# Design review: a minibinder for Entamoeba MAK3

The target is the putative catalytic subunit MAK3 of the N-terminal acetyltransferase C complex from Entamoeba.

Target sequence: MSESIEIVPYTGEEQIGYIMDLMKRTLSEPYSIYTYRYFLKSWPHLCFFAKDKTTNKYVGCCIGKQSIQNNLQQGYLAMLSVEDNYRRKGIATLLSMKLFNTMIENKCDRIVLETEADNVSSLALYTKLGFVKEQFLNKYYMNGSDAYQLTLALNPNGVTKQLSLIIDEDK

Starting binder: DSDFDDPFMSFGLSVDDILPIAEILIEALIEMIESSGDDEDTEKYREMLDELKELMEEIEEEGRLSPEQMELIREFMEELEDNQ

The predicted pose of the binder on its target:
Amino acid sequence: MSESIEIVPYTGEEQIGYIMDLMKRTLSEPYSIYTYRYFLKSWPHLCFFAKDKTTNKYVGCCIGKQSIQNNLQQGYLAMLSVEDNYRRKGIATLLSMKLFNTMIENKCDRIVLETEADNVSSLALYTKLGFVKEQFLNKYYMNGSDAYQLTLALNPNGVTKQLSLIIDEDK
Amino acid sequence: DSDFDDPFMSFGLSVDDILPIAEILIEALIEMIESSGDDEDTEKYREMLDELKELMEEIEEEGRLSPEQMELIREFMEELEDNQ
């Protein structure tokens, strides 16, 4: 990983413009300001930037949420993006790890995310971090793309009851 | 050569996300109504506000979000963003 990259927290609404500009450059269909306001007003402490110290520009961002689902404290990776010319430098891993460590400090029982079913690099990244495919979601995205839901249990409470079926295949 | 540093993930908005976002849109509409002063723009925003409140009640009662309802919320977001 380059020494020039620093992970820094989101500090307030004045930074929403940077998030929107980054997402506009990296997404085919970026969300409206109202969607970003929802996440950042609700969970400002679950938003992090990757900053290039040599240019002082934000080159990556992740946004999470935390909620109670089925009596479990669940972390959720909602968005993660990295500038195209900054890819393959470990930035997505650094952003993800910072977010997940924050969710662990906040006593989450598990972490959940969805990603496109054909996104090989995303699946490889999160599988390496210990996530497992828990559910296939047919036509989950508005463009009609399928998704996998990936889950990482952080303690025994975060393990789904269906995990025993997956473990039975191993033994 | 590593795929692990790749990029973008997106998510689908659930009913749990849409209602709070709609509340933010409602607050924005109320603010525009109070700050506008012009009757034509103000009446349009009031109509949007009423329609959005009805949509929220439908979504809450159904417990799910249809593609048509998502598109309507997207249109509200675009309309408001263009008027800012």

All structures and binding outcomes here are computed predictions, and experiments might show something different.

## Step 1: histidine in place of Ser10

Ser10, in the binder's N-terminal loop, only grazes target Tyr31, Ala78, Glu114 and Tyr141. With histidine, predicted binding is about the same, and the starting design remains the incumbent. His10 hydrogen-bonds to target Tyr31 and rests against both that ring and Tyr141, but the closer fit brings no evident benefit.

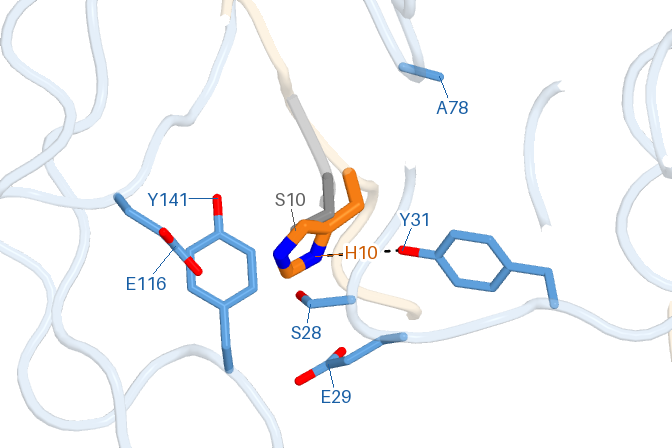
Histidine (orange) in place of Ser10 (gray), with target residues in blue, including Tyr31 and Tyr141. Here and below, any dashes link polar atoms that lie close in one sampled model; a bond that most other predictions lack is treated as absent in the text.

## Step 2: tryptophan in place of Phe11

Phe11, next along the binder loop, lies against target Tyr31. The variant is a comparable predicted binder and is set aside. Tryptophan keeps that contact and reaches target Tyr140 and Tyr141, suggesting room for a larger ring but little reward for it.

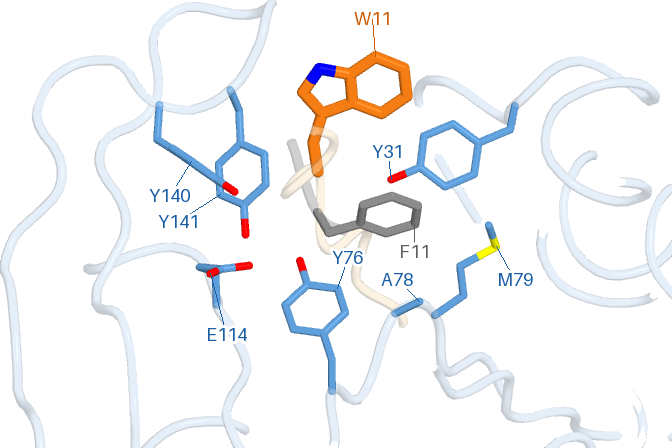
Tryptophan in place of Phe11, near target Tyr31, Tyr140 and Tyr141.

## Step 3: tryptophan in place of Asp1

The binder's first residue makes only glancing contact with target Arg88. Predicted binding holds level, so the incumbent stays. Trp1 settles against target Thr93, while binder Gln84 loses its hydrogen bond to target Tyr34. A chain end may be too mobile to make a useful anchor.

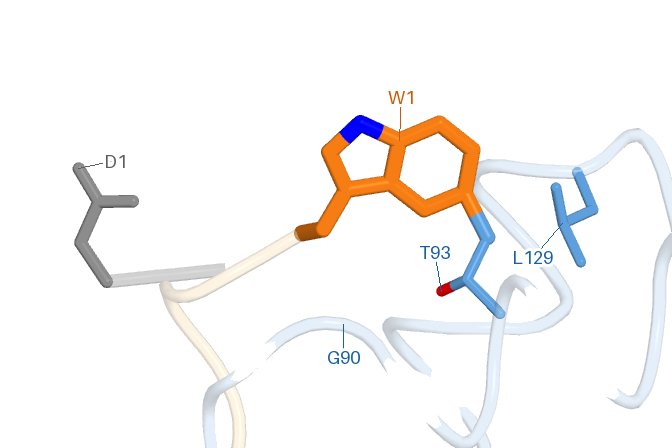
Tryptophan in place of Asp1, near target Gly90, Thr93 and Leu129, with the old binder overlaid on the new pose.

## Step 4: asparagine in place of Asp1, serine in place of Asp3

At the tip of the binder loop, Asp1 brushes target Arg88 and Asp3 touches target Ser121. The result is neither a better nor a poorer predicted binder, and is not kept. Asn1 finds no lasting partner and Ser3 meets target Arg88, so these two negative charges appear dispensable.

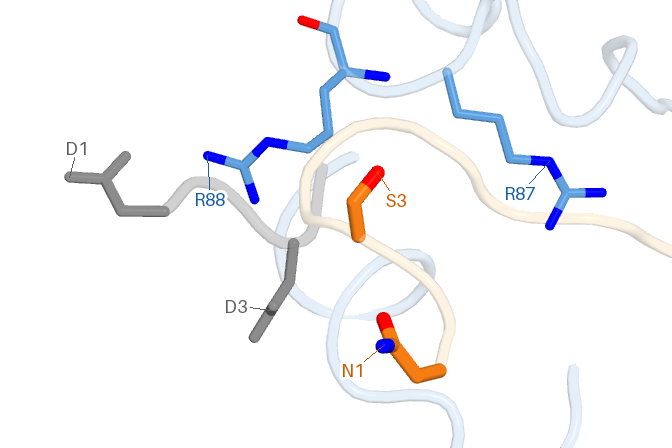
Serine in place of Asp3 and asparagine in place of Asp1, overlaid on the new pose near target Arg87 and Arg88.

## Step 5: asparagine in place of Asp1, valine of Pro7, glutamine of Met77, glutamate of Gln84

Binder Asp1 grazes target Arg88, and Pro7 skims target Leu80, Ser81, Val82 and Arg87. Met77, in the binder's third helix, rests on target Ser32 and Tyr34, while the terminal Gln84 hydrogen-bonds to that tyrosine.

The combination is a better predicted binder and becomes the incumbent. Val7 contacts target Thr26 and Leu27. Gln77 keeps the old packing and adds hydrogen bonds to target Ser32 and Thr35, and Glu84 adds a salt bridge to target Arg37. Asn1 merely brushes target Lys128. Improved polar pairing and loop packing are both plausible causes, but no single change can take the credit.

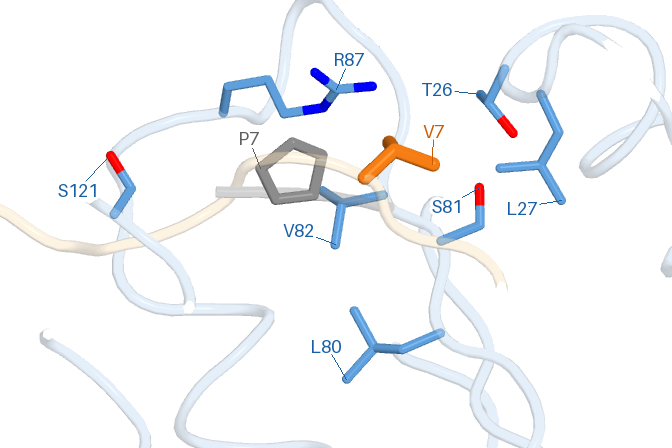
Valine in place of Pro7, near target Thr26, Leu27 and Arg87.

## Step 6: serine in place of Leu25, leucine in place of Glu84

Leu25, in the binder's first helix, leans on target Tyr34, while binder Glu84 bonds to that tyrosine and to target Arg37. This pair makes a poorer predicted binder and is dropped. Ser25 still touches the tyrosine, but Leu84 has no stable partner. The cost could come from the lost polar bonds, serine's smaller nonpolar surface, or both.

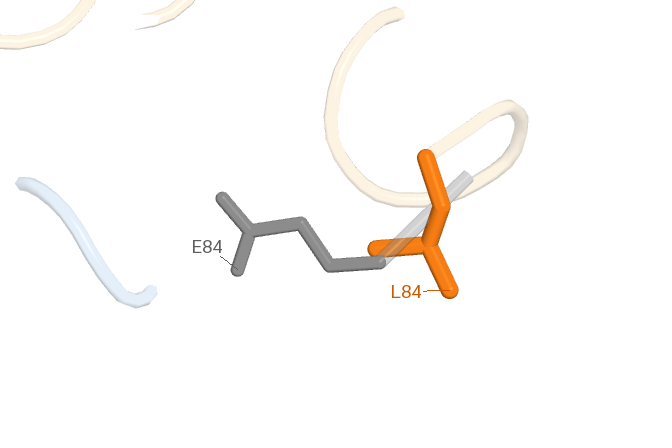
Leucine in place of Glu84, overlaid on the new pose, with no target residue near enough to draw.

## Step 7: methionine in place of Leu25

Binder Leu25, against target Tyr34, now changes alone. Methionine gives a better predicted binder and is carried forward. It touches the same ring, which its flexible side chain may fit more comfortably. Farther away, binder Asp5 gains a salt bridge to target Arg88 and Val7 gains contact with target Ala92 and Tyr126, while binder Gln77 lets go of target Tyr34 and Thr35. The local contacts alone do not explain the gain.

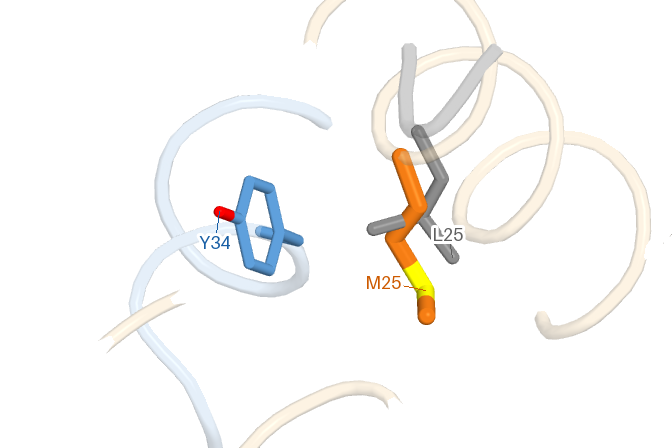
Methionine in place of Leu25, beside target Tyr34.

## Step 8: isoleucine in place of Leu80

Binder Leu80 meets target Tyr34 from the third helix. Its isomer is an equivalent predicted binder, so leucine stays. Ile80 keeps the contact, which suggests that the exact branching matters little here.

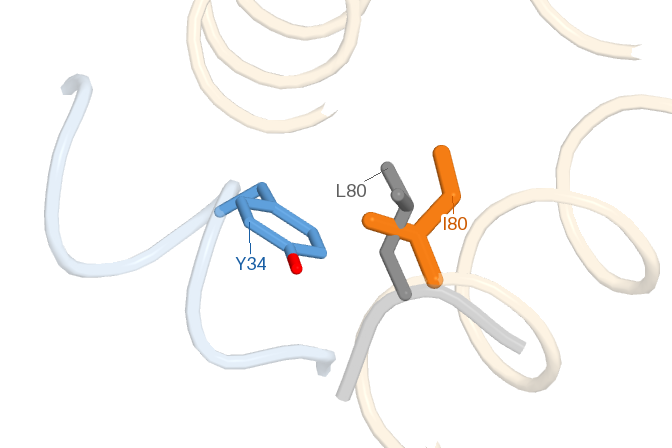
Isoleucine in place of binder Leu80, beside target Tyr34.

## Step 9: isoleucine in place of Phe4, valine in place of Ile24

Phe4, in the binder loop, covers Ala124, Leu125 and Lys128 on a target helix. Ile24, in the binder's first helix, touches target Tyr34, Arg37 and Tyr38. A poorer predicted binder results, and the incumbent stands. Val24 retains its partners, whereas Ile4 only skims target Arg88 and Leu125. Loss of the broad ring is the likelier cause, though it is not tested alone.

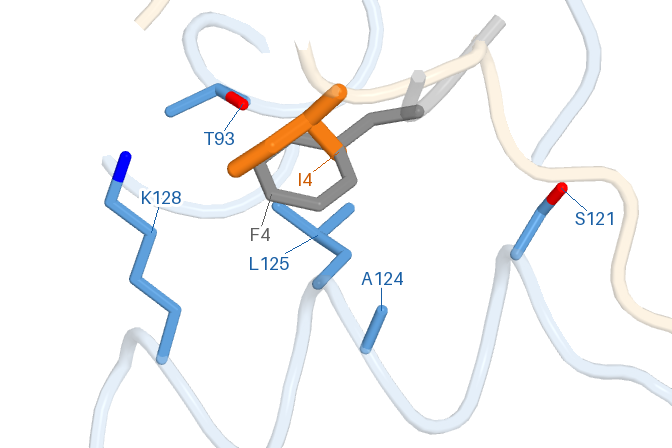
Isoleucine in place of Phe4, near target Ala124, Leu125 and Lys128.

## Step 10: tyrosine in place of Phe11, phenylalanine in place of Leu80

In the incumbent, Phe11 sits among target Tyr31, Thr35, Phe39, Tyr76, Ala78 and Met79, its backbone hydrogen-bonded to that of Ala78. Binder Leu80 touches target Tyr34.

The variant is a far poorer predicted binder and is discarded. Tyr11 loses the Thr35 contact and the backbone bond to Ala78, while Phe80 stays on Tyr34. A hydroxyl may be hard to accommodate in this largely nonpolar pocket, although extra bulk at binder position 80 could also contribute.

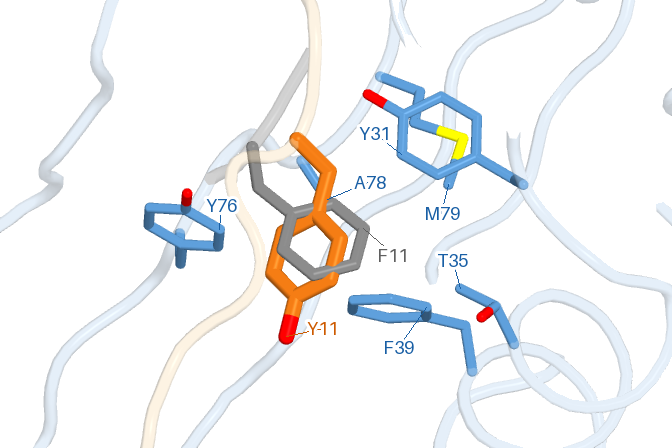
Tyrosine in place of Phe11, among target Tyr31, Phe39, Tyr76 and Ala78.

## Step 11: glutamine in place of Ser2, isoleucine of Phe11, glutamate of Arg64, leucine of Arg74

Binder Ser2 brushes target Arg88, Phe11 fills its pocket, and Arg64 lies in a loop with no steady target partner. Arg74, in the third helix, grazes target Pro30 and Met142.

Together the changes yield a poorer predicted binder, and none is kept. Ile11 preserves the backbone bonds but loses target Thr35 and Met79. Leu74 rests on target Met142, and Gln2 and Glu64 are unengaged. An underfilled pocket is a reasonable but unproven explanation.

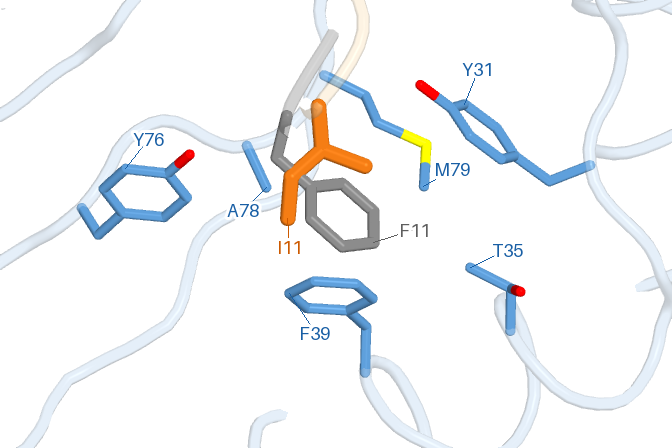
Isoleucine in place of Phe11, near target Tyr31, Thr35, Phe39 and Met79.

## Step 12: glutamate in place of Asp5, arginine of Val7, leucine of Ile24, isoleucine of Arg74

Binder Asp5 bonds to the target's basic Arg87–Lys89 loop, and Val7 nestles among target Ala92, Ser121, Ser122, Leu125 and Tyr126. Binder Ile24 touches target Tyr34, Arg37 and Tyr38, while Arg74 grazes target Pro30 and Met142.

This design is a poorer predicted binder and is not adopted. The pose shifts: Glu5 moves to target Ser121 and Leu125, and Arg7 forms a salt bridge with target Asp84 but approaches the like-charged Arg87. Leu24 loses target Tyr34, Ile74 meets target Met142, and binder Met9 loses its backbone pairing with target Leu80. A long, charged residue in valine's niche may dislodge the loop.

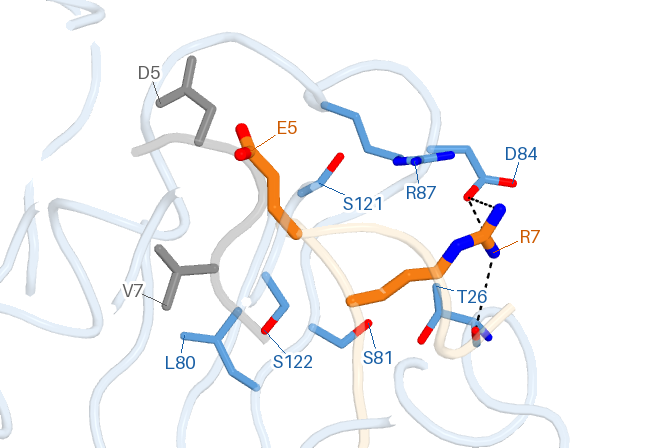
Arginine in place of Val7 and glutamate in place of Asp5, overlaid on the new pose near target Asp84, Arg87 and Ser121.

## Step 13: valine in place of Phe4, alanine of Ser10, valine of Ile21, lysine of Arg74

Binder Phe4 covers the target helix around Leu125, and Ser10 engages target Tyr31 and Tyr141. In the binder's helices, Ile21 touches target Tyr34, Thr35 and Tyr38, and Arg74 skims target Pro30 and Met142.

The incumbent stays, as this is a poorer predicted binder. Val4 reaches only target Ser121, Ala10 hardly meets its tyrosines, and binder Asp5 and Val7 shed contacts. Val21 keeps its partners. Lys74 gains a salt bridge to target Glu29, which apparently cannot offset the loosened loop.

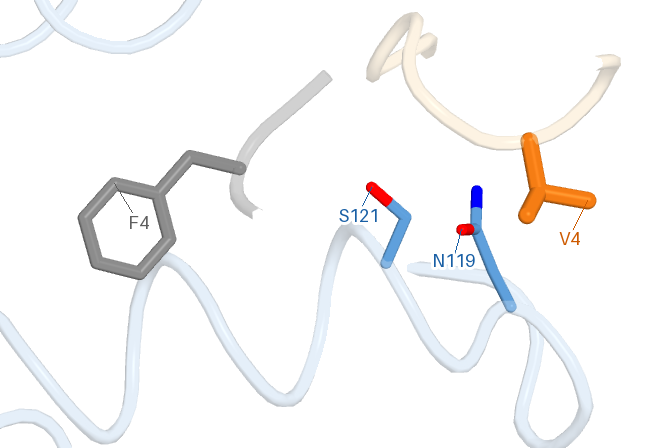
Valine in place of Phe4, overlaid on the new pose near target Asn119 and Ser121.

## Step 14: isoleucine in place of Phe4, glutamine of Asp6, tryptophan of both Met9 and Glu81

Binder Phe4 lies on the same target helix, and Asp6 pairs with target Arg87. Binder Met9 is enclosed by target Leu77, Met79, Leu80, Leu113, Thr115 and Tyr126. Glu81, in the third helix, touches target Ser32 and Ile33.

The outcome is a poorer predicted binder, which is set aside. In a shifted pose, Trp9 lies on target Tyr31 and Met79, perhaps too large for methionine's pocket. Gln6 trades the salt bridge for target Thr26 and Leu27, Ile4 touches target Ser122 and Leu125, and Trp81 meets target Met20 and Ile33. Any of these may share the blame.

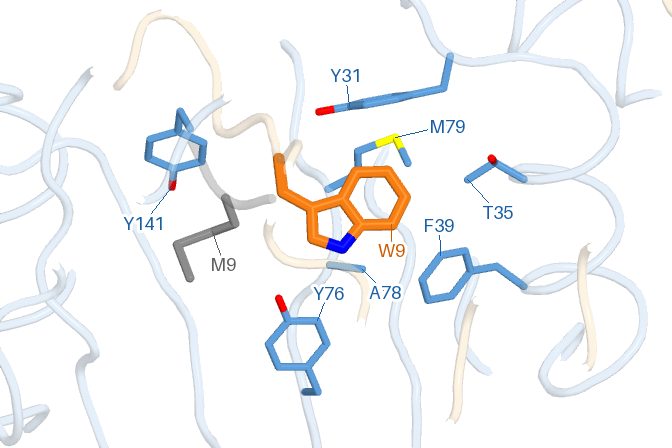
Tryptophan in place of Met9, overlaid on the new pose near target Tyr31 and Met79.

## Step 15: phenylalanine in place of both Leu13 and Glu78

Neither Leu13, in the binder loop, nor Glu78, in its third helix, has a steady target contact. The double change makes a better predicted binder and is kept. Phe13 lies against target Tyr31, and Phe78 covers target Pro30, Tyr31 and Ser32. Binder Gln77 also regains its hydrogen bond to target Thr35. The rings probably help by burying more of this target loop, though their separate shares are unknown.

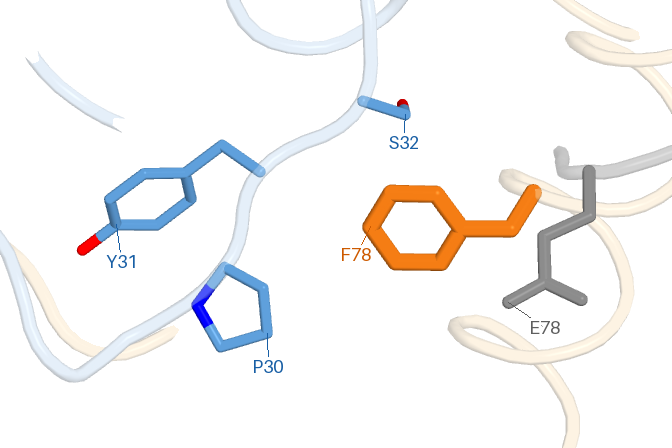
Phenylalanine in place of Glu78, beside target Pro30, Tyr31 and Ser32.

## The resulting design and the target's preferences

The best design comes from step 15 and is a far better predicted binder than the start, with a confidently modelled interface. It carries Asn1, Val7, Phe13, Met25, Gln77, Phe78 and Glu84.

Final binder: NSDFDDVFMSFGFSVDDILPIAEIMIEALIEMIESSGDDEDTEKYREMLDELKELMEEIEEEGRLSPEQMELIREFQFELEDNE

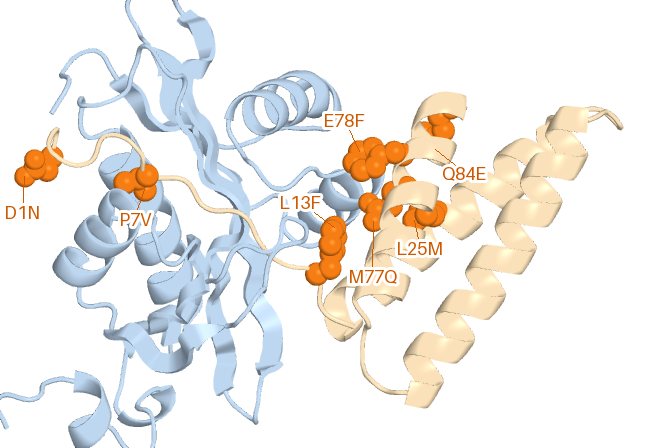
The final complex, with the target pale blue, the binder pale orange and side chains that differ from the start as orange spheres.

The predictions favor a binder loop with closely fitted nonpolar anchors: a ring at position 4 over target Leu125, compact valine at 7, flexible methionine at 9, and phenylalanine at 11 near target Phe39. The backbone at 9 and 11 pairs with target Leu80 and Ala78, and aspartates at 5 and 6 face target Arg88 and Arg87.

Elsewhere they favor aliphatic side chains at binder positions 21, 24, 25 and 80 around target Tyr34 and Tyr38, with methionine at 25 the only gain shown in isolation. Aromatic rings at 13 and 78 suit target Tyr31, glutamine at 77 suits target Ser32 and Thr35, and glutamate at 84 suits target Arg37.

The changes to avoid are all inferred from combinations: a smaller residue at binder position 4, arginine at 7, tryptophan at 9, tyrosine or isoleucine at 11, and serine at 25 with leucine at 84. An added contact or salt bridge does not guarantee better predicted binding, particularly when the loop's anchors slip.